Fitting a nanobody to a HicA toxin

A protein surface that mixes charged side chains, greasy side chains and exposed backbone poses a chemical problem: a binder must cover the nonpolar parts without leaving buried polar groups unpaired. Here that surface belongs to a bacterial addiction module toxin of the HicA family, and the binder is a nanobody. All structures and outcomes below are computed predictions, so real binding may differ.

Target sequence: MPKIPGVNPEQAVKALEKVGFRMIRQGKHIIMSDGIIRLTLPRHNPINAFTRGAIARDAGLSPEEFKKLL

Starting nanobody: EVQLVESGGRLVRTGGSLRLSCAASGRTLNDYRIGWFRQAPGKEREVVAAIRFFNRGTWHADFVKGRFTISRDNAKNTVYLQMNSLKPEDTAVYYCAARRLRPSDGDPPLYWGQGTQVTVSS

Computed backbone of the complex, before any changes:
């Protein structure tokens, strides 16, 4: 079965940093904030498509915009 | 470099509706995320809703979902908060704040307006 590459938490963090988010806490989950909103990212990889979609939506990004930042 | 002025706050009855405006000057908001915050007496300021101005991507706090809607008017460089089904616990000073998505050196963490009072009577 071909493996579709997933997004790991480090890739998601780097992508979100490009649009002004910073990690403010790392424990069971990664918490990022841009000063206005807070995002919760999973620590375990890969981040599935449903969770990637939720992260992008909460960050105010289209799926295409989020993909381009990765 | 960006100035924000809130308006539209007033006294309304429980169940009523109100629209707040946040007009920006000095810069277009295209590179910004804008949030509405509120602060009730004796409580910490809390985020209510946010919008990425350019693409209109929105976020709303759970305690206002279904009741409040953030939106924008690009031509007027203005962000709105439509508040429906208002409750006494929504009574607060409402502030808009803006952050450049990719801040440069010298940018403050957030640019703040001065606030507008919303009071919801029983």
């Amino acid at each position: 079965m071909p493996k579709i590459p997933g997004v790991n938490p480090e890739q998601a963090v780097k992508a979100l940093e490009k649009v002004g988010f910073r990690m403010i806490r790392q424990g069971k989950h990664i918490i990022m904030s841009d000063g206005i909103i807070r995002l919760t990212l999973p620590r375990h990889n890969p981040i599935n498509a449903f969770t990637r979609g939720a992260i992008a939506r909460d960050a105010g990004l289209s799926p295409e915009e989020f993909k381009k930042l990765l | 470099e960006v100035q924000l002025v809130e308006s539209g706050g007033r006294l309304v009855r429980t169940g009523g509706s109100l629209r707040l405006s946040c007009a920006a000057s000095g810069r277009t908001l295209n590179d910004y995320r804008i949030g509405w915050f509120r602060q009730a007496p004796g409580k910490e300021r809390e985020v209510v809703a946010a919008i990425r101005f350019f693409n209109r991507g929105t976020w709303h706090a759970d305690f206002v979902k279904g009741r409040f809607t953030i939106s924008r008017d690009n031509a007027k460089n203005t962000v709105y908060l439509q508040m429906n089904s208002l409750k006494p616990e929504d009574t607060a000073v409402y502030y808009c704040a803006a952050r450049r998505l990719r801040p440069s050196d010298g940018d403050p963490p957030l640019y703040w307006g001065q606030g507008t009072q919303v009071t919801v009577s029983s």

Numbering runs sequentially along each chain and follows no antibody scheme. Each mutation is made in the binder and compared with the parent sequence, meaning the best design so far.

1. N55 in CDR2 hydrogen-bonds to the backbone of target G60. Is N55Q a gain or a loss for binding? Result: A predicted loss. The mutant cannot be placed reliably on the target. Glutamine keeps the amide, but its extra methylene may carry that group past its partner.

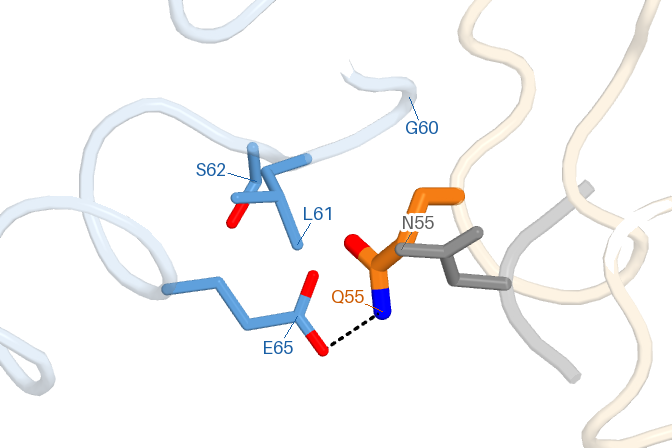
N55Q beside target G60, L61, S62 and E65, with the old side chain gray, the new one orange and target residues blue. Only one of the repeated predictions is pictured each time, with dashes for its possible hydrogen bonds; only those that persist from model to model count as bonds in the text.

2. G57 in CDR2 has no lasting contact with the target. Does G57I tighten or loosen binding? Result: It is predicted to tighten it, and G57I joins the parent sequence. I57 rests against target R57, G60 and L61, while binder L101 picks up target V19. The branched hydrocarbon probably covers surface that glycine leaves open.

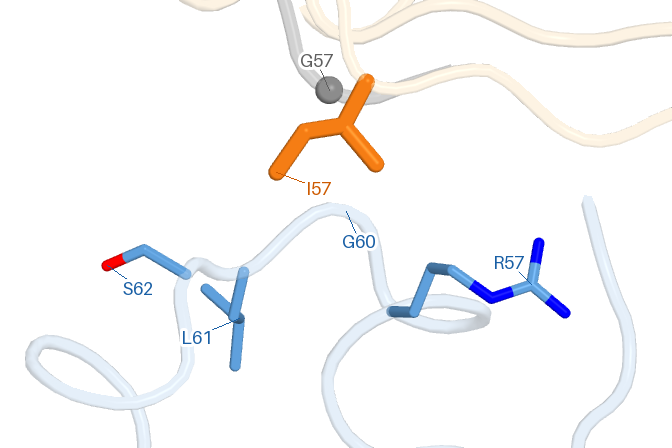
G57I with target R57, G60, L61 and S62.

3. L110 in CDR3 lies against target loop residues G35 and I36. Should we expect L110Q to improve the binder? Result: No, expect a decline. Q110 keeps both neighbors and hydrogen-bonds to the backbone of target G35, and binder D107 pairs with target R22. However, binder R99 and L101 lose their packing against target G20 and V19, respectively. The polar gains seemingly cannot replace a hydrophobic neighbor for target I36.

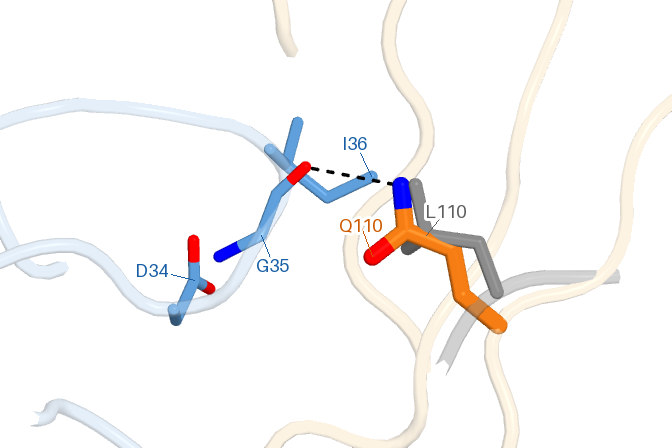
L110Q with target D34, G35 and I36.

4. A97 in CDR3 only grazes target I36. Would A97F raise or lower binding? Result: Lower it, by the prediction. F97 presses on target I36, but binder R33 and F37 lose contact with that residue. R33 also gives up its salt bridge to target D34, gaining contacts with target D58 and A59. The ring appears to displace more useful partners.

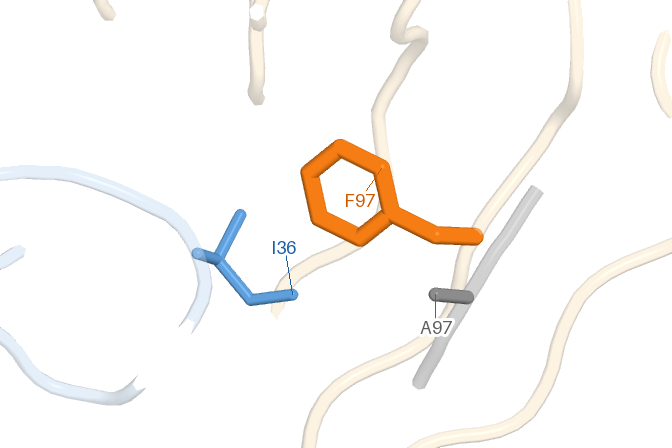
A97F with target I36.

5. N55K replaces the amide that bonds to the backbone of target G60. Does this mutant bind more poorly than the parent sequence, or not? Result: Predicted binding is comparable, and N55 stays. K55 forms a salt bridge with target E65, while the backbone bond goes and binder L101 leaves target V19. Gains and losses may roughly cancel.

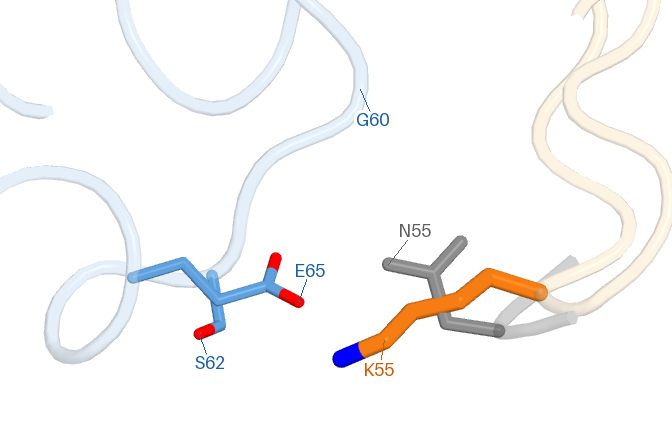
N55K with target G60, S62 and E65.

6. R52 in CDR2 forms a salt bridge with target E65, on a helix, and hydrogen-bonds to the backbone of target G60. Is R52Y a gain or a loss? Result: A large predicted loss. No dependable binding arrangement emerges. Tyrosine lacks the positive charge, and its rigid ring probably fits poorly where arginine can bend.

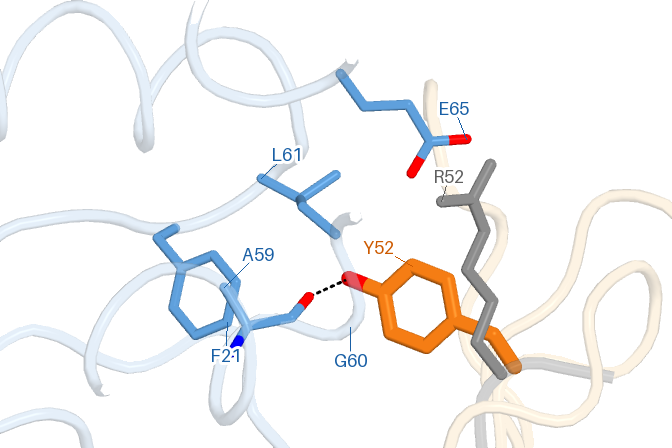
R52Y with target F21, A59, G60, L61 and E65.

7. R33 in CDR1 makes a salt bridge with target D34, bonds to the backbone of target A59 and lies against target F21 and I36. With R33Y, is binding tightened or loosened? Result: Greatly loosened, as modelled. The nanobody's placement becomes uncertain. Arginine offers a charged tip on a nonpolar stem, a combination that tyrosine probably cannot imitate here.

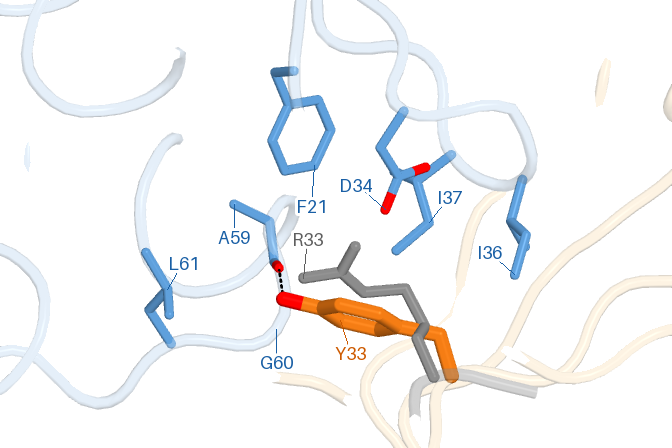
R33Y with target F21, D34, I36, I37 and A59.

8. R99 in CDR3 hydrogen-bonds to the backbone of target G20 and D34 and touches target I36. If we introduce R99E, should the binder improve? Result: No, expect a steep decline. The prediction offers no trustworthy complex. A carboxylate cannot donate hydrogen bonds to backbone carbonyls, and target D34 likely repels it.

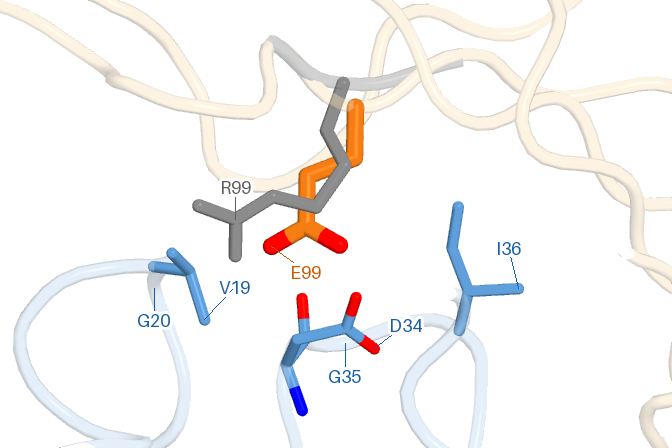
R99E overlaid on the parent's pose, with target V19, G20, D34, G35 and I36.

9. A50 in CDR2 lightly brushes target I36 and I37. Would A50F be expected to raise or lower binding? Result: Lower it sharply, most likely. With no reliable complex, there are no new contacts to inspect. Although phenylalanine suits isoleucine chemically, the space here is probably too small for it.

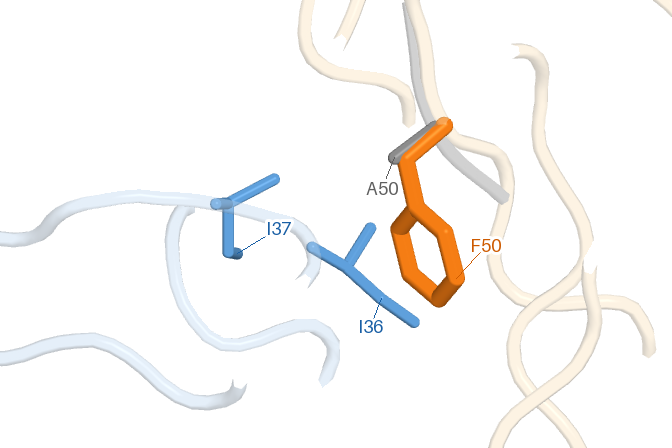
A50F with target I36 and I37.

10. R52G removes the side chain that reaches target G60 and E65. Does this mutant bind more poorly than the parent sequence, or not? Result: It does, in the prediction. Its position on the target is unresolved, though the decline is smaller than with tyrosine. This suggests that losing arginine's contacts is costly and that an ill-fitting ring adds to the cost.

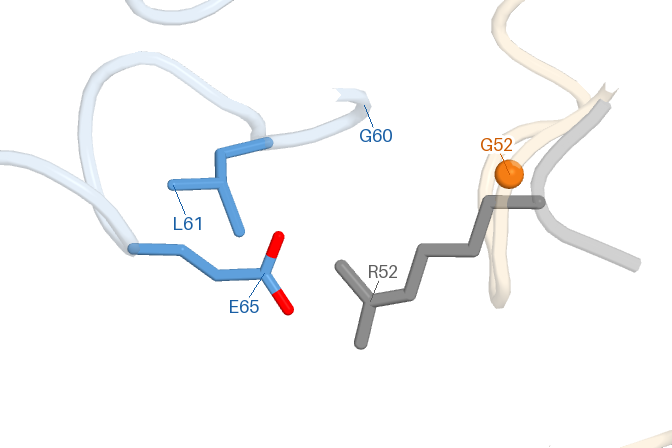
R52G overlaid on the parent's pose, with target G60, L61 and E65.

11. R99N puts a short amide in place of the arginine spanning target G20, D34 and I36. Is that a gain or a loss? Result: A predicted loss, milder than with glutamate. N99 still bonds to the backbone of target D34 and touches target I36, but misses target G20. Binder R33 also loses target I36, and binder L101 loses target V19. A short, neutral donor seems to do only part of arginine's job.

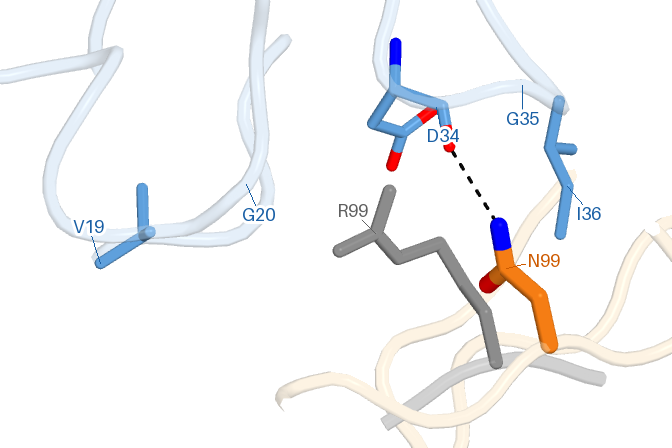
R99N with target V19, G20, D34, G35 and I36.

12. R52H substitutes an imidazole for the group that bonds to target G60 and E65. Is binding tightened or loosened? Result: Much loosened, by the computation. No convincing docked arrangement appears. Histidine is shorter than arginine and mostly uncharged at neutral pH, so it probably brings a ring's bulk without the salt bridge.

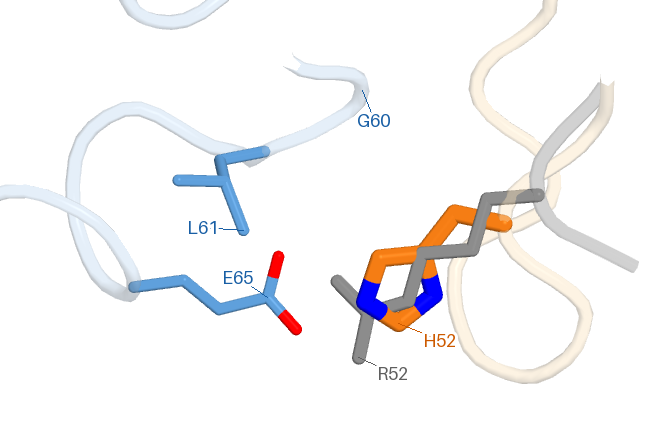
R52H with target G60, L61 and E65.

13. R102 in CDR3 makes only glancing contact with target helix residues K18, V19 and L69. Should we expect R102Y to improve the binder? Result: Yes, improvement is expected, and R102Y is carried forward. Y102 settles against target V19, and binder P103 now meets target G20. The ring probably covers nonpolar surface better, and removing a positive charge near target K18 may also help.

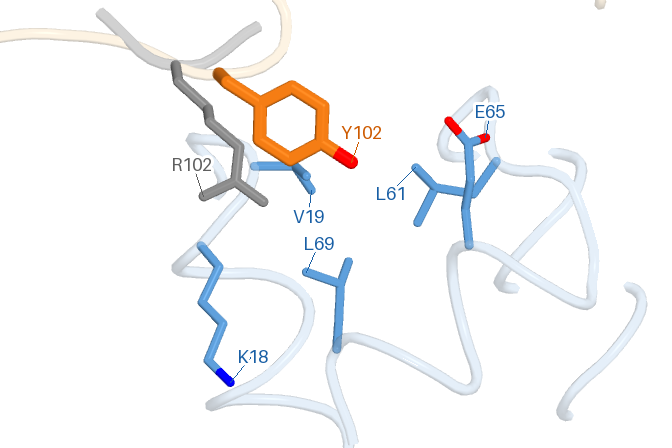
R102Y with target K18, V19, L61, E65 and L69.

14. The binder's G35, in CDR1, scarcely reaches target I36. Would G35R raise or lower binding? Result: Lower it greatly, according to the prediction. The mutant has no well-defined place on the target. A long, charged side chain probably finds no room beside the target's isoleucines.

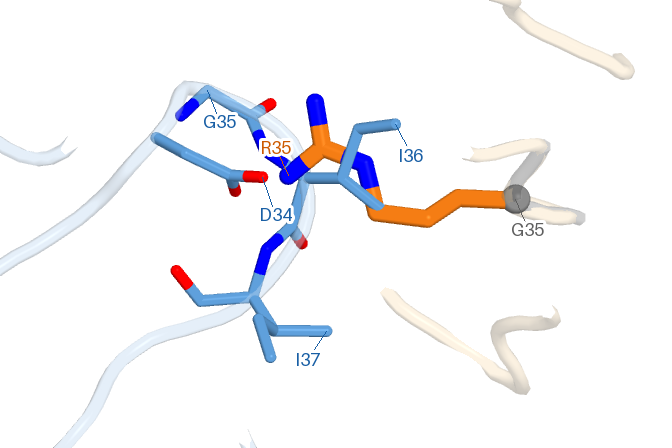
Binder G35R overlaid on the parent's pose, with target D34, G35, I36 and I37.

15. L101 in CDR3 leans on target V19. Does L101I bind more poorly than the parent sequence, or not? Result: It is predicted to bind more strongly, and L101I is kept. I101 only skims target K18, V19 and G20. Elsewhere, binder R33 meets target F21, binder Y102 hydrogen-bonds to target E65, and binder D107 forms a salt bridge with target R22, while binder R99 loses packing against target G20 and I36. Isoleucine's own contacts do not explain the gain; its branching near the backbone may reshape CDR3.

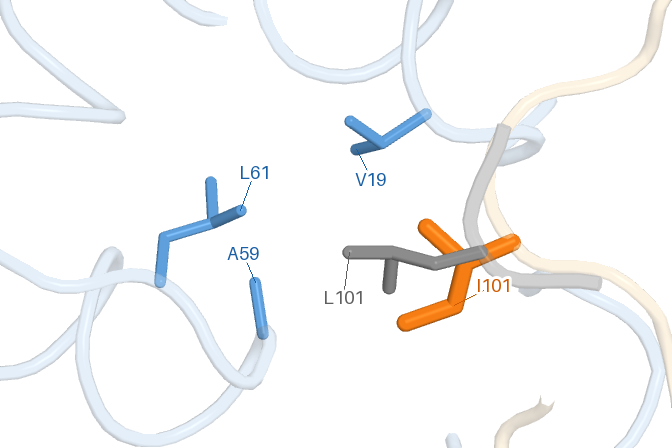
L101I with target V19, A59 and L61.

16. Binder R99 now lies against target D34 and bonds to its backbone. Is R99F a gain or a loss? Result: A large predicted loss. The complex can no longer be modelled with confidence. Like glutamate, phenylalanine has no side-chain hydrogen-bond donor, which may explain why both cost more than asparagine.

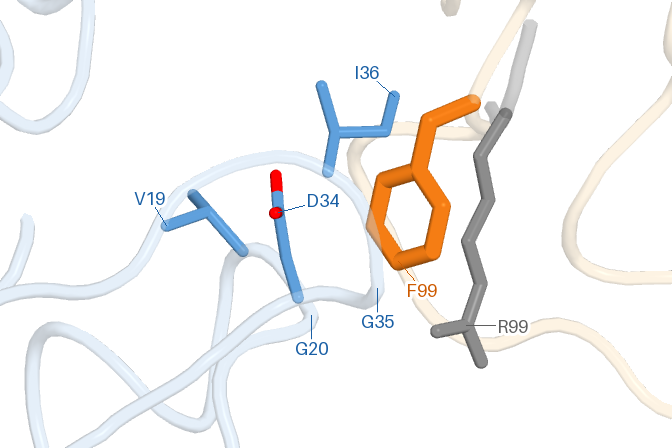
R99F with target V19, G20, D34, G35 and I36.

The best design in the series is G57I/L101I/R102Y. It is predicted to bind far better than the starting nanobody, with moderate confidence in the modelled interface.

Final sequence: EVQLVESGGRLVRTGGSLRLSCAASGRTLNDYRIGWFRQAPGKEREVVAAIRFFNRITWHADFVKGRFTISRDNAKNTVYLQMNSLKPEDTAVYYCAARRIYPSDGDPPLYWGQGTQVTVSS

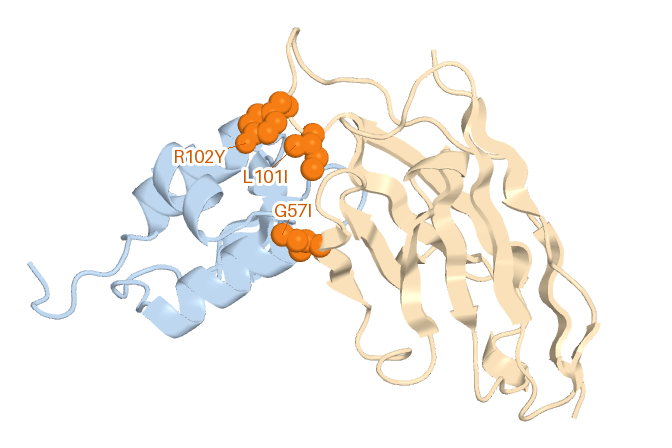
The final complex, with the target pale blue, the binder pale orange and the side chains of I57, I101 and Y102 as orange spheres.

For this target, the predictions favor arginine at binder positions 33, 52 and 99. R33 pairs with target D34, R52 with target E65 and the G60 backbone, and R99 with the backbone of target D34. Every replacement tried at these positions lowers predicted binding, and aromatic rings lower it greatly.

Around target I36 and I37, the favored design offers a hydrophobic surface of F37, V47, W59 and L110, of which only L110 is varied here. The predictions argue against making position 110 polar or putting bulky side chains at binder G35, A50 and A97.

Elsewhere they favor isoleucine at 57 against the target's G60 and L61 loop, tyrosine at 102 against target V19 and E65, and isoleucine at 101, perhaps for loop shape. Binder position 55 accepts asparagine or lysine, each with a polar partner in the modelled complex, while glutamine is disfavored.